# Substitutions in a nanobody against a DUF6455 domain-containing protein

The target is a DUF6455 domain-containing protein from Rhodobacterales.

Target sequence: MDGSPDRLGDLSRHFWLARSVARVMGLNLSECIARGKLTEDQYARMITRCRAGGCAVMCEAWLATQTSRCDKAPSHCAIAEDLNRLAK

Starting nanobody, numbered sequentially along the chain: EVQLVESGGGLVQPGGSLRLSCTASGMVSSSSIMGWYRQAPGNQRELAATIMPKGVAIYADSVKGRFTISRDKNTVYLQMNSLKPEDTAVYYCHLDNPLSPGDYTEYWGQGTQVTVSS

A model of the two together, with the target as the first chain:
């Protein structure tokens, strides 16, 4: 059903977006799991939240303007709290 | 350096099954994430399934319920059931291999063709 708040964004797009925002912040999400900062279930839920966030276009535009490492996730990001916690 | 060796692709009729395997050789992190991407002609490469070291898996909506990803150490498997013509693609093994802090190294296999056609 189109337009439903329960419809999730495309997995491949959001998997890429989450990893890309993390990379701009100097984070590798796989390394975060390895170091115990993030559980595998938390990672899967982060991806789902990213897909539900409705911010893909803003996120892509934000990524296109980044030229250096950022200390904090953009405010539009549905997983900003998770990413900011991991960056500390 | 890591090498990914894929096998299991082929030609199958609609409704059929295939099992892909991929073994990573070399220095592979126990925390690595492995998965399968696919690329159909004229399309971008898309994530089909990925699996984390402790077994948590994520599936694309288009394959959920039909594909099962599994992993034994450095070997990842994709059991593909109820195959459809739209599953026709080159399937690529993927490894995200964080060996040291800040390591963004990832590896791709050469791809294995899956063709679903009557």

Every verdict on binding here comes from a predicted score for the interface, so structures and outcomes alike are computed, not measured.

## P53K

What happens when Pro53, in the nanobody's CDR2 loop, becomes lysine?

The variant ranks about level with the starting design, which remains the current lead. Pro53 only grazes target Glu40, whereas Lys53 makes a backbone hydrogen bond with it. Binder Ile33 also gains contact with target Tyr43, and binder Pro98 with target Asn28. A lysine near a glutamate might suggest a salt bridge, but none appears, and the added contacts bring no clear advantage.

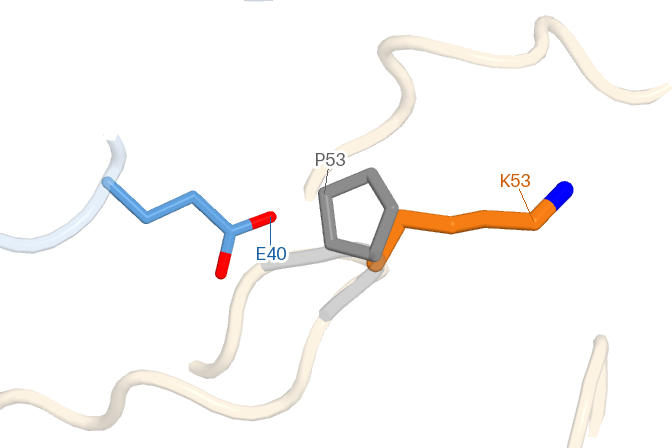
P53K is shown beside target Glu40, with the old side chain in gray, the new one in orange and the target residue in blue. These views use one predicted model apiece and draw its polar contacts as dashes; the text follows the consensus of the predictions, so the two can differ.

## S100R

How does arginine fare in place of the binder's Ser100, in CDR3?

It is computed to be neutral, and the current lead keeps its serine. Ser100 brushes target Glu31, while Arg100 finds no consistent partner despite that nearby negative charge. Binder Glu106 picks up a salt bridge to target Arg23, but position 100 itself seems to contribute little with either side chain.

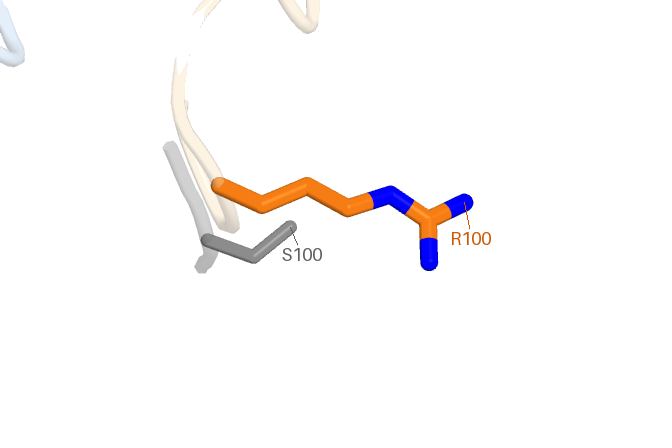
S100R is shown with no target residue close enough to be drawn.

## M52F

What is the effect of exchanging the binder's flexible Met52, in CDR2, for an aromatic phenylalanine?

The two are about equal by the score, so methionine stays. Met52 rests against target Glu40 and Tyr43, and Phe52 keeps both partners while also reaching target Ile33. Meanwhile, binder Ile33 loses target Ser30, binder Pro98 loses target Glu31, and binder Gly55 gives up its backbone hydrogen bond with target Glu40. The site appears to accept another large nonpolar side chain, with gains and losses perhaps canceling.

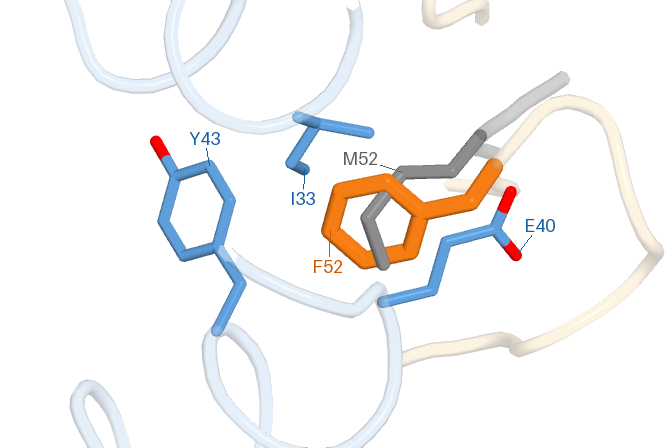
M52F is shown among target Ile33, Glu40 and Tyr43.

## E106Y

Does the ranking move when the binder's acidic Glu106, in CDR3, becomes tyrosine?

It stays about the same, and the substitution is not kept. Glu106 forms a salt bridge with target Arg19. Tyr106 lies against target Trp16 instead, which also gains contacts with binder Tyr37 and His94, including a hydrogen bond with Tyr37. An aromatic cluster thus seems a roughly even trade for the charge pair.

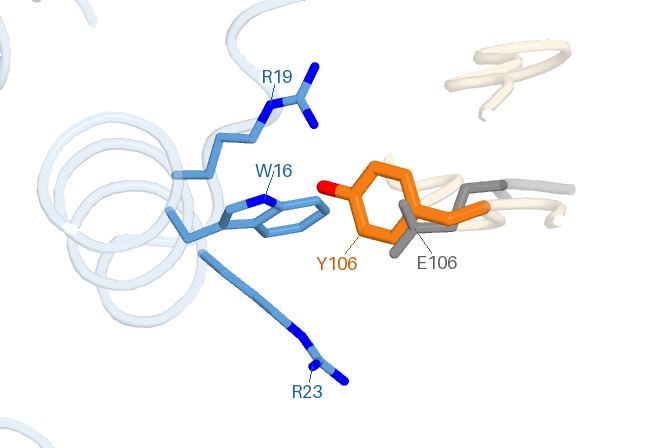
E106Y is shown with target Trp16, Arg19 and Arg23.

## P98A

What follows from replacing the binder's Pro98, in CDR3, with alanine?

The change is computed to be neither favorable nor unfavorable, leaving the current lead in place. Alanine touches target Ser30 and Glu31 just as proline does, and binder Pro101 adds a contact with the same glutamate. Proline's ring restricts the backbone, but the loop apparently reaches this patch without that restraint.

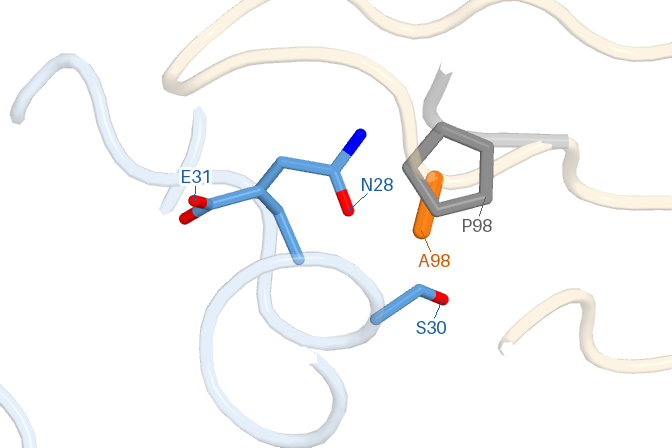
P98A is shown near target Asn28, Ser30 and Glu31.

## V56A

How does the design respond when Val56, in the binder's CDR2, is trimmed to alanine?

The variant ranks lower and is dropped. Val56 sits against target Glu40 and shares a backbone hydrogen bond with it. The alanine variant cannot be placed reliably on the target, so its contacts are unknown. Alanine has the same backbone groups but lacks valine's two methyl branches, which suggests that their packing, or their influence on loop shape, matters.

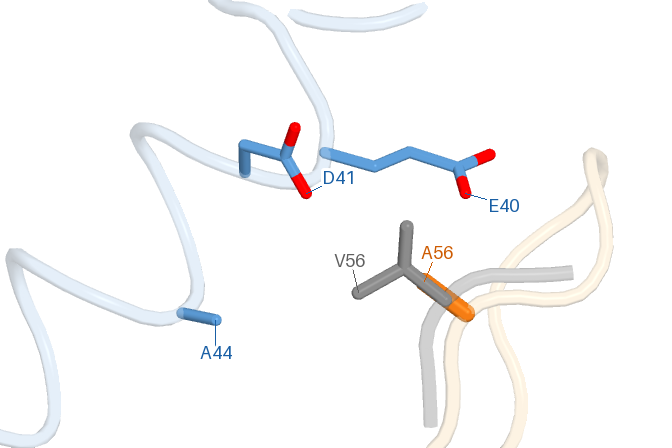
V56A is shown with target Glu40, Asp41 and Ala44.

## P98L

What does a bulkier leucine do in place of the binder's Pro98?

By the score it makes little difference, and it is not carried forward. Of proline's two target partners, Ser30 and Glu31, leucine keeps only Glu31. Target Arg19 gains a salt bridge with binder Asp96 and a hydrogen bond with binder Tyr104, while binder Asp103 loses its backbone hydrogen bond with target Asn28. CDR3 seems able to redistribute its contacts around side chains of different sizes here.

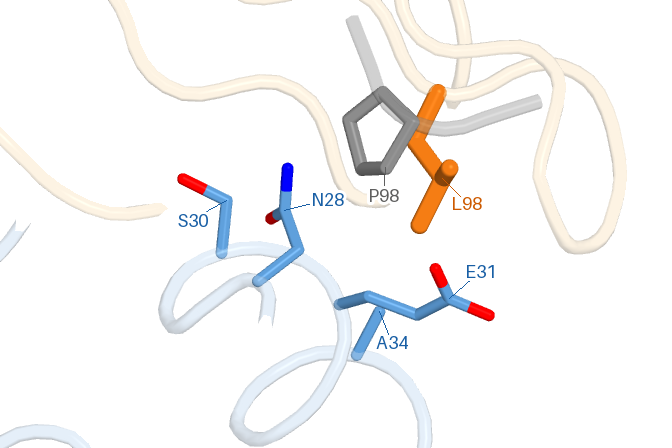
P98L is shown beside target Asn28, Ser30, Glu31 and Ala34.

## M52K

Where does the variant stand if the binder's Met52 becomes lysine, similar in length but positively charged?

It ranks far lower than the current lead and is discarded. Methionine nestles against target Glu40 and Tyr43, but with lysine no dependable arrangement of the complex emerges. The glutamate might look like an invitation for a positive charge. More likely, this position supplies nonpolar packing, and taking a charged group out of water costs more than any pairing repays.

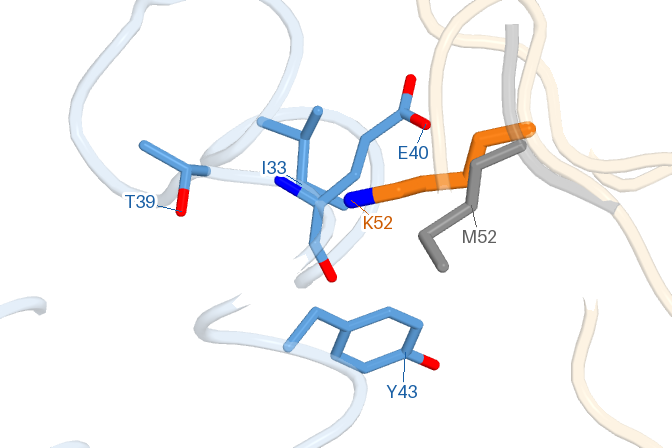
M52K, laid onto the earlier design's pose, is shown with target Ile33, Thr39, Glu40 and Tyr43.

## K54N

What comes of changing Lys54, in the binder's CDR2, to the shorter, neutral asparagine?

This substitution is computed to be unfavorable, so lysine is retained. Lys54 lies against target Glu40 and makes a backbone hydrogen bond with it, while the variant's placement is too uncertain to read. Lysine's long chain or its charge may suit this acidic patch, although no salt bridge is seen and the comparison cannot separate the two properties.

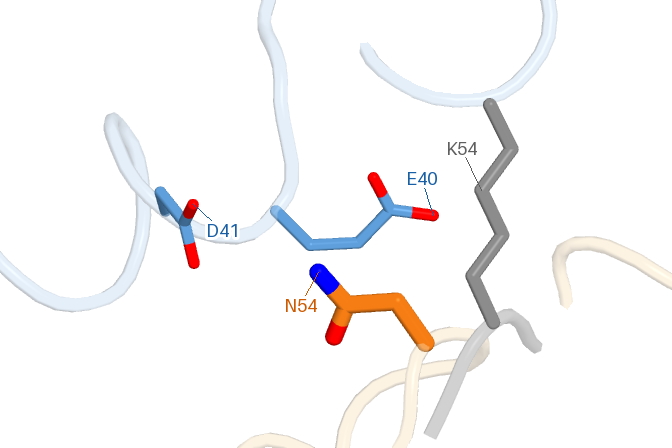
K54N is shown next to target Glu40 and Asp41.

## G55F/V56L/D103N

What if the binder takes phenylalanine for Gly55 and leucine for Val56 in CDR2, along with asparagine for Asp103 in CDR3?

The combination is far inferior by the score, and none of it is kept. In the current lead, Gly55 and Val56 both make backbone hydrogen bonds with target Glu40, and Asp103 makes one with target Asn28. The variant yields no trustworthy contacts to compare. Glycine permits turns that phenylalanine disfavors, and leucine branches farther from the backbone than valine, so CDR2 may be distorted. No single substitution can be blamed, however.

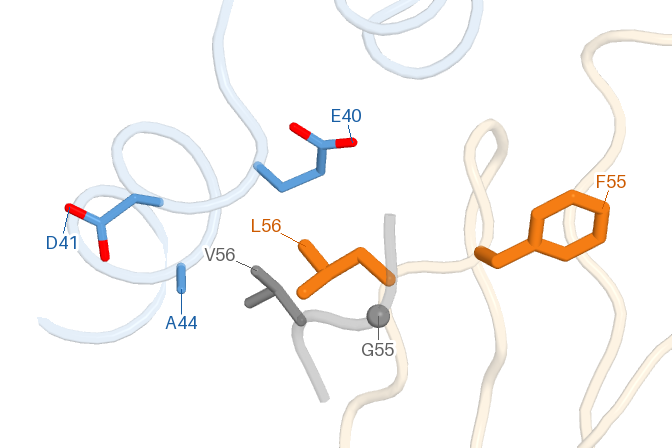
G55F and V56L are shown with target Glu40, Asp41 and Ala44.

## M52H

How does histidine compare with methionine at binder position 52?

It is computed to be strongly unfavorable, and Met52 stays. Where methionine meets target Glu40 and Tyr43, the histidine variant has no reliably modelled position at all. Phenylalanine is tolerated, so a ring alone is unlikely to be the obstacle. Taken with lysine, the more polar histidine points to a need for a hydrophobic side chain.

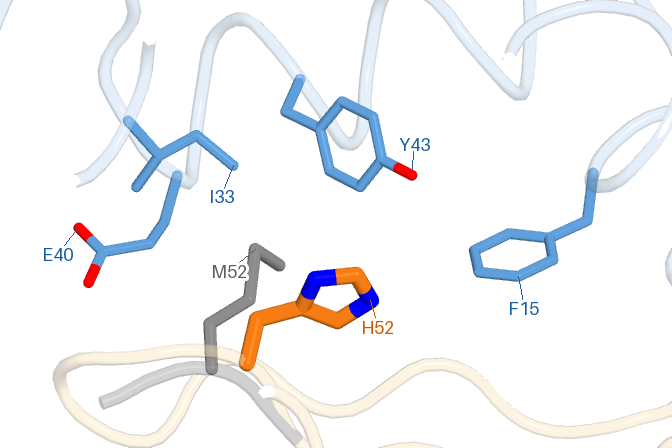
M52H is shown among target Phe15, Ile33, Glu40 and Tyr43.

## D103Y

What is the result of putting tyrosine in place of Asp103, in the binder's CDR3?

The variant ranks alongside the current lead and does not replace it. Asp103 has a backbone hydrogen bond with target Asn28, whereas Tyr103 makes no lasting contact with the target. Neither that bond nor the negative charge appears essential.

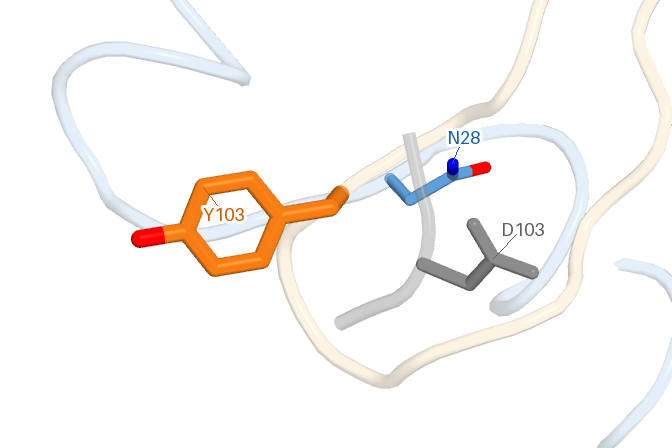
D103Y is shown beside target Asn28.

## V56T

What happens when the binder's Val56 becomes threonine, exchanging one methyl group for a hydroxyl?

The variant ranks higher and becomes the current lead. Thr56 preserves valine's packing and backbone hydrogen bond with target Glu40, and adds a side-chain hydrogen bond to it. Binder Ile33 gains contact with target Tyr43, although binder Gly55 loses its backbone bond with target Glu40. Threonine probably helps because it retains the branched shape that alanine lacks while offering a donor to the carboxylate.

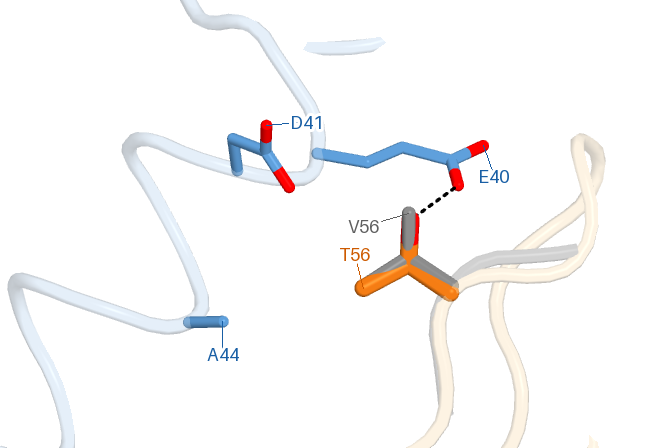
V56T is shown with target Glu40, Asp41 and Ala44.

## K54A/Y104L/E106R

With Thr56 in place, how does the binder fare when Lys54 in CDR2 becomes alanine, and Tyr104 and Glu106 in CDR3 become leucine and arginine?

It ranks far lower, and all three substitutions are set aside. In the current lead, Lys54 contacts target Glu40, Tyr104 leans on target Arg23 and Asn28, and Glu106 pairs with target Arg19. The variant's modelled complex is too doubtful to show what replaces these contacts. Shortening the lysine, removing the aromatic ring and placing a positive charge near target arginines could each contribute, but their shares cannot be separated.

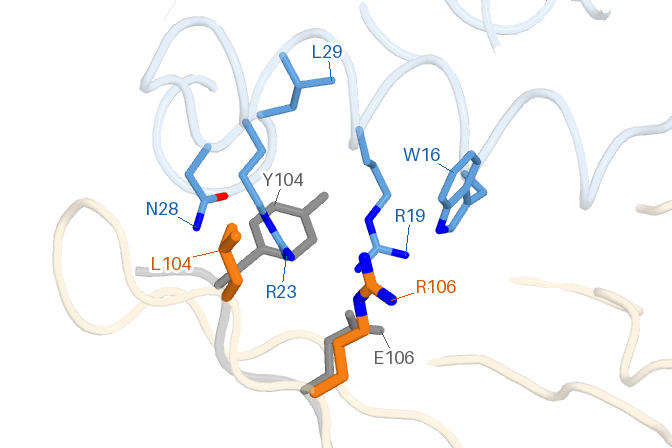
Y104L and E106R, laid onto the earlier design's pose, are shown with target Trp16, Arg19, Arg23, Asn28 and Leu29.

## I58L

What is the effect of swapping Ile58, in the binder's CDR2, for its isomer leucine?

The variant is far superior by the score and takes over as the current lead, carrying V56T/I58L. Ile58 touches target Leu11 and Ala44. Leu58 keeps both and extends to target Phe15 and Ile47, while binder Met52 also gains target Ala44. Since size and hydrophobicity hardly change, shape is the likely cause: moving the branch one carbon outward seems to fit this nonpolar helical surface more closely.

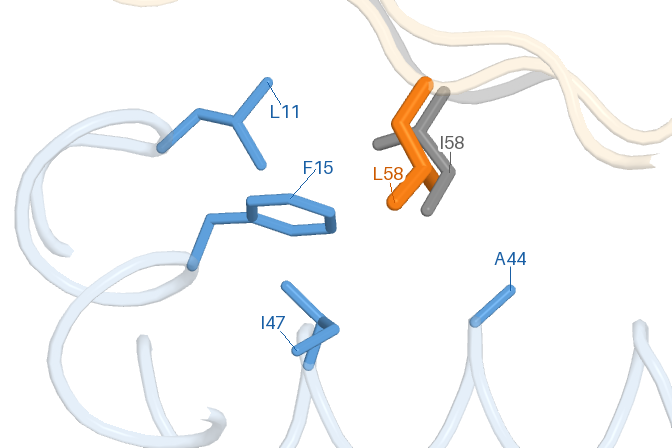
I58L is shown among target Leu11, Phe15, Ala44 and Ile47.

## S31G/P98A/S100R

What happens when the binder's Ser31 in CDR1 becomes glycine, together with alanine for Pro98 and arginine for Ser100 in CDR3?

The set is computed to be favorable, and all three join the current lead. Ser31 rests on target Ala34, whereas Gly31 makes a backbone hydrogen bond with target Ser30. Position 98 shifts from target Ser30, Glu31 and Ala34 to target Asn28 and Glu31. Position 100 only skims target Glu31, both before and after.

Elsewhere, binder Pro53 gains target Ile33, and binder Tyr104 gains a hydrogen bond to the backbone of target Gly26. The bond between binder Asp96 and target Ser30 becomes a backbone one, and binder Leu58 loses target Phe15.

P98A and S100R are each neutral on the starting design, which makes it tempting to credit the glycine. But S31G is never tested alone and the background has changed, so the gain belongs to the set, perhaps through a resettling of the loops.

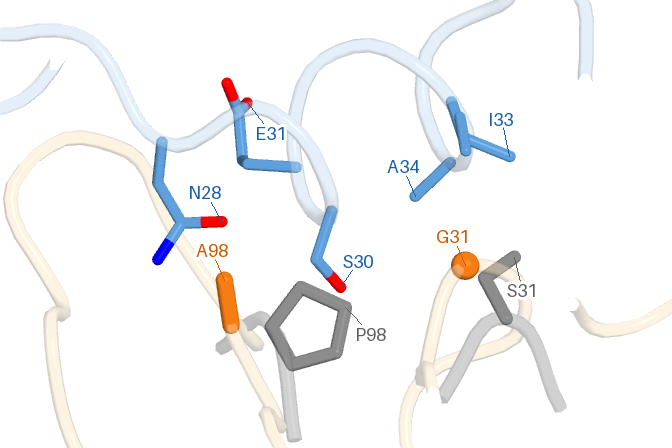
S31G and P98A are shown with target Asn28, Ser30, Glu31, Ile33 and Ala34.

## S31G/V56T/I58L/P98A/S100R and what the target asks of a binder

The best design overall carries these five substitutions. It ranks far higher than the starting nanobody, and its interface is predicted with confidence.

Final sequence: EVQLVESGGGLVQPGGSLRLSCTASGMVSSGSIMGWYRQAPGNQRELAATIMPKGTALYADSVKGRFTISRDKNTVYLQMNSLKPEDTAVYYCHLDNALRPGDYTEYWGQGTQVTVSS

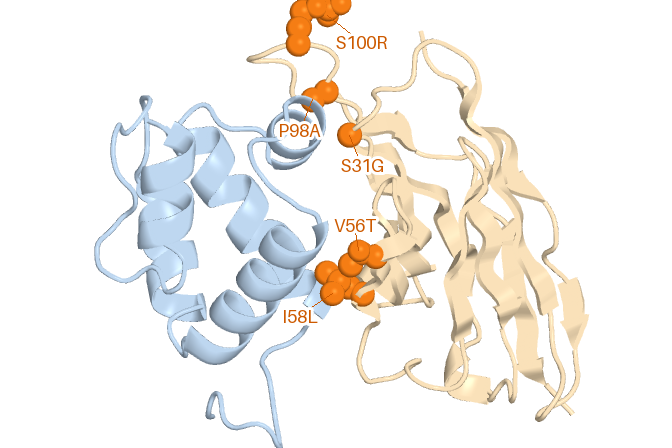
The whole final complex is shown with the target in pale blue, the binder in pale orange and the side chains that differ from the start as orange spheres.

The predictions favor a CDR2 fitted closely around target Glu40 and the neighboring nonpolar surface. Binder position 58 does much better with leucine than isoleucine, ending up against target Leu11, Ala44 and Ile47. Position 52 calls for a large hydrophobic side chain, methionine or phenylalanine, beside target Tyr43. Binder Lys54, Gly55 and Thr56 all make backbone hydrogen bonds with target Glu40 in the final model, and position 56 is best served by a small branched side chain bearing a hydroxyl.

The binder's framework also takes part, with Leu47 and Thr50 on target Phe15 and Asp61 paired with target Arg51, though no variant tests these positions. In CDR3, binder Tyr104 lies along target Arg23, Leu27 and Asn28, and position 106 accepts either glutamate facing target Arg19 or tyrosine facing target Trp16. Binder positions 53, 98, 100 and 103 tolerate the single substitutions tried, while Gly31, Ala98 and Arg100 are favored as a group.

The predictions disfavor lysine or histidine at binder position 52, asparagine at 54 and alanine at 56, as well as the combinations G55F/V56L/D103N and K54A/Y104L/E106R. Within CDR2, they favor substitutions that keep a side chain's size while refining its shape or hydrogen bonding.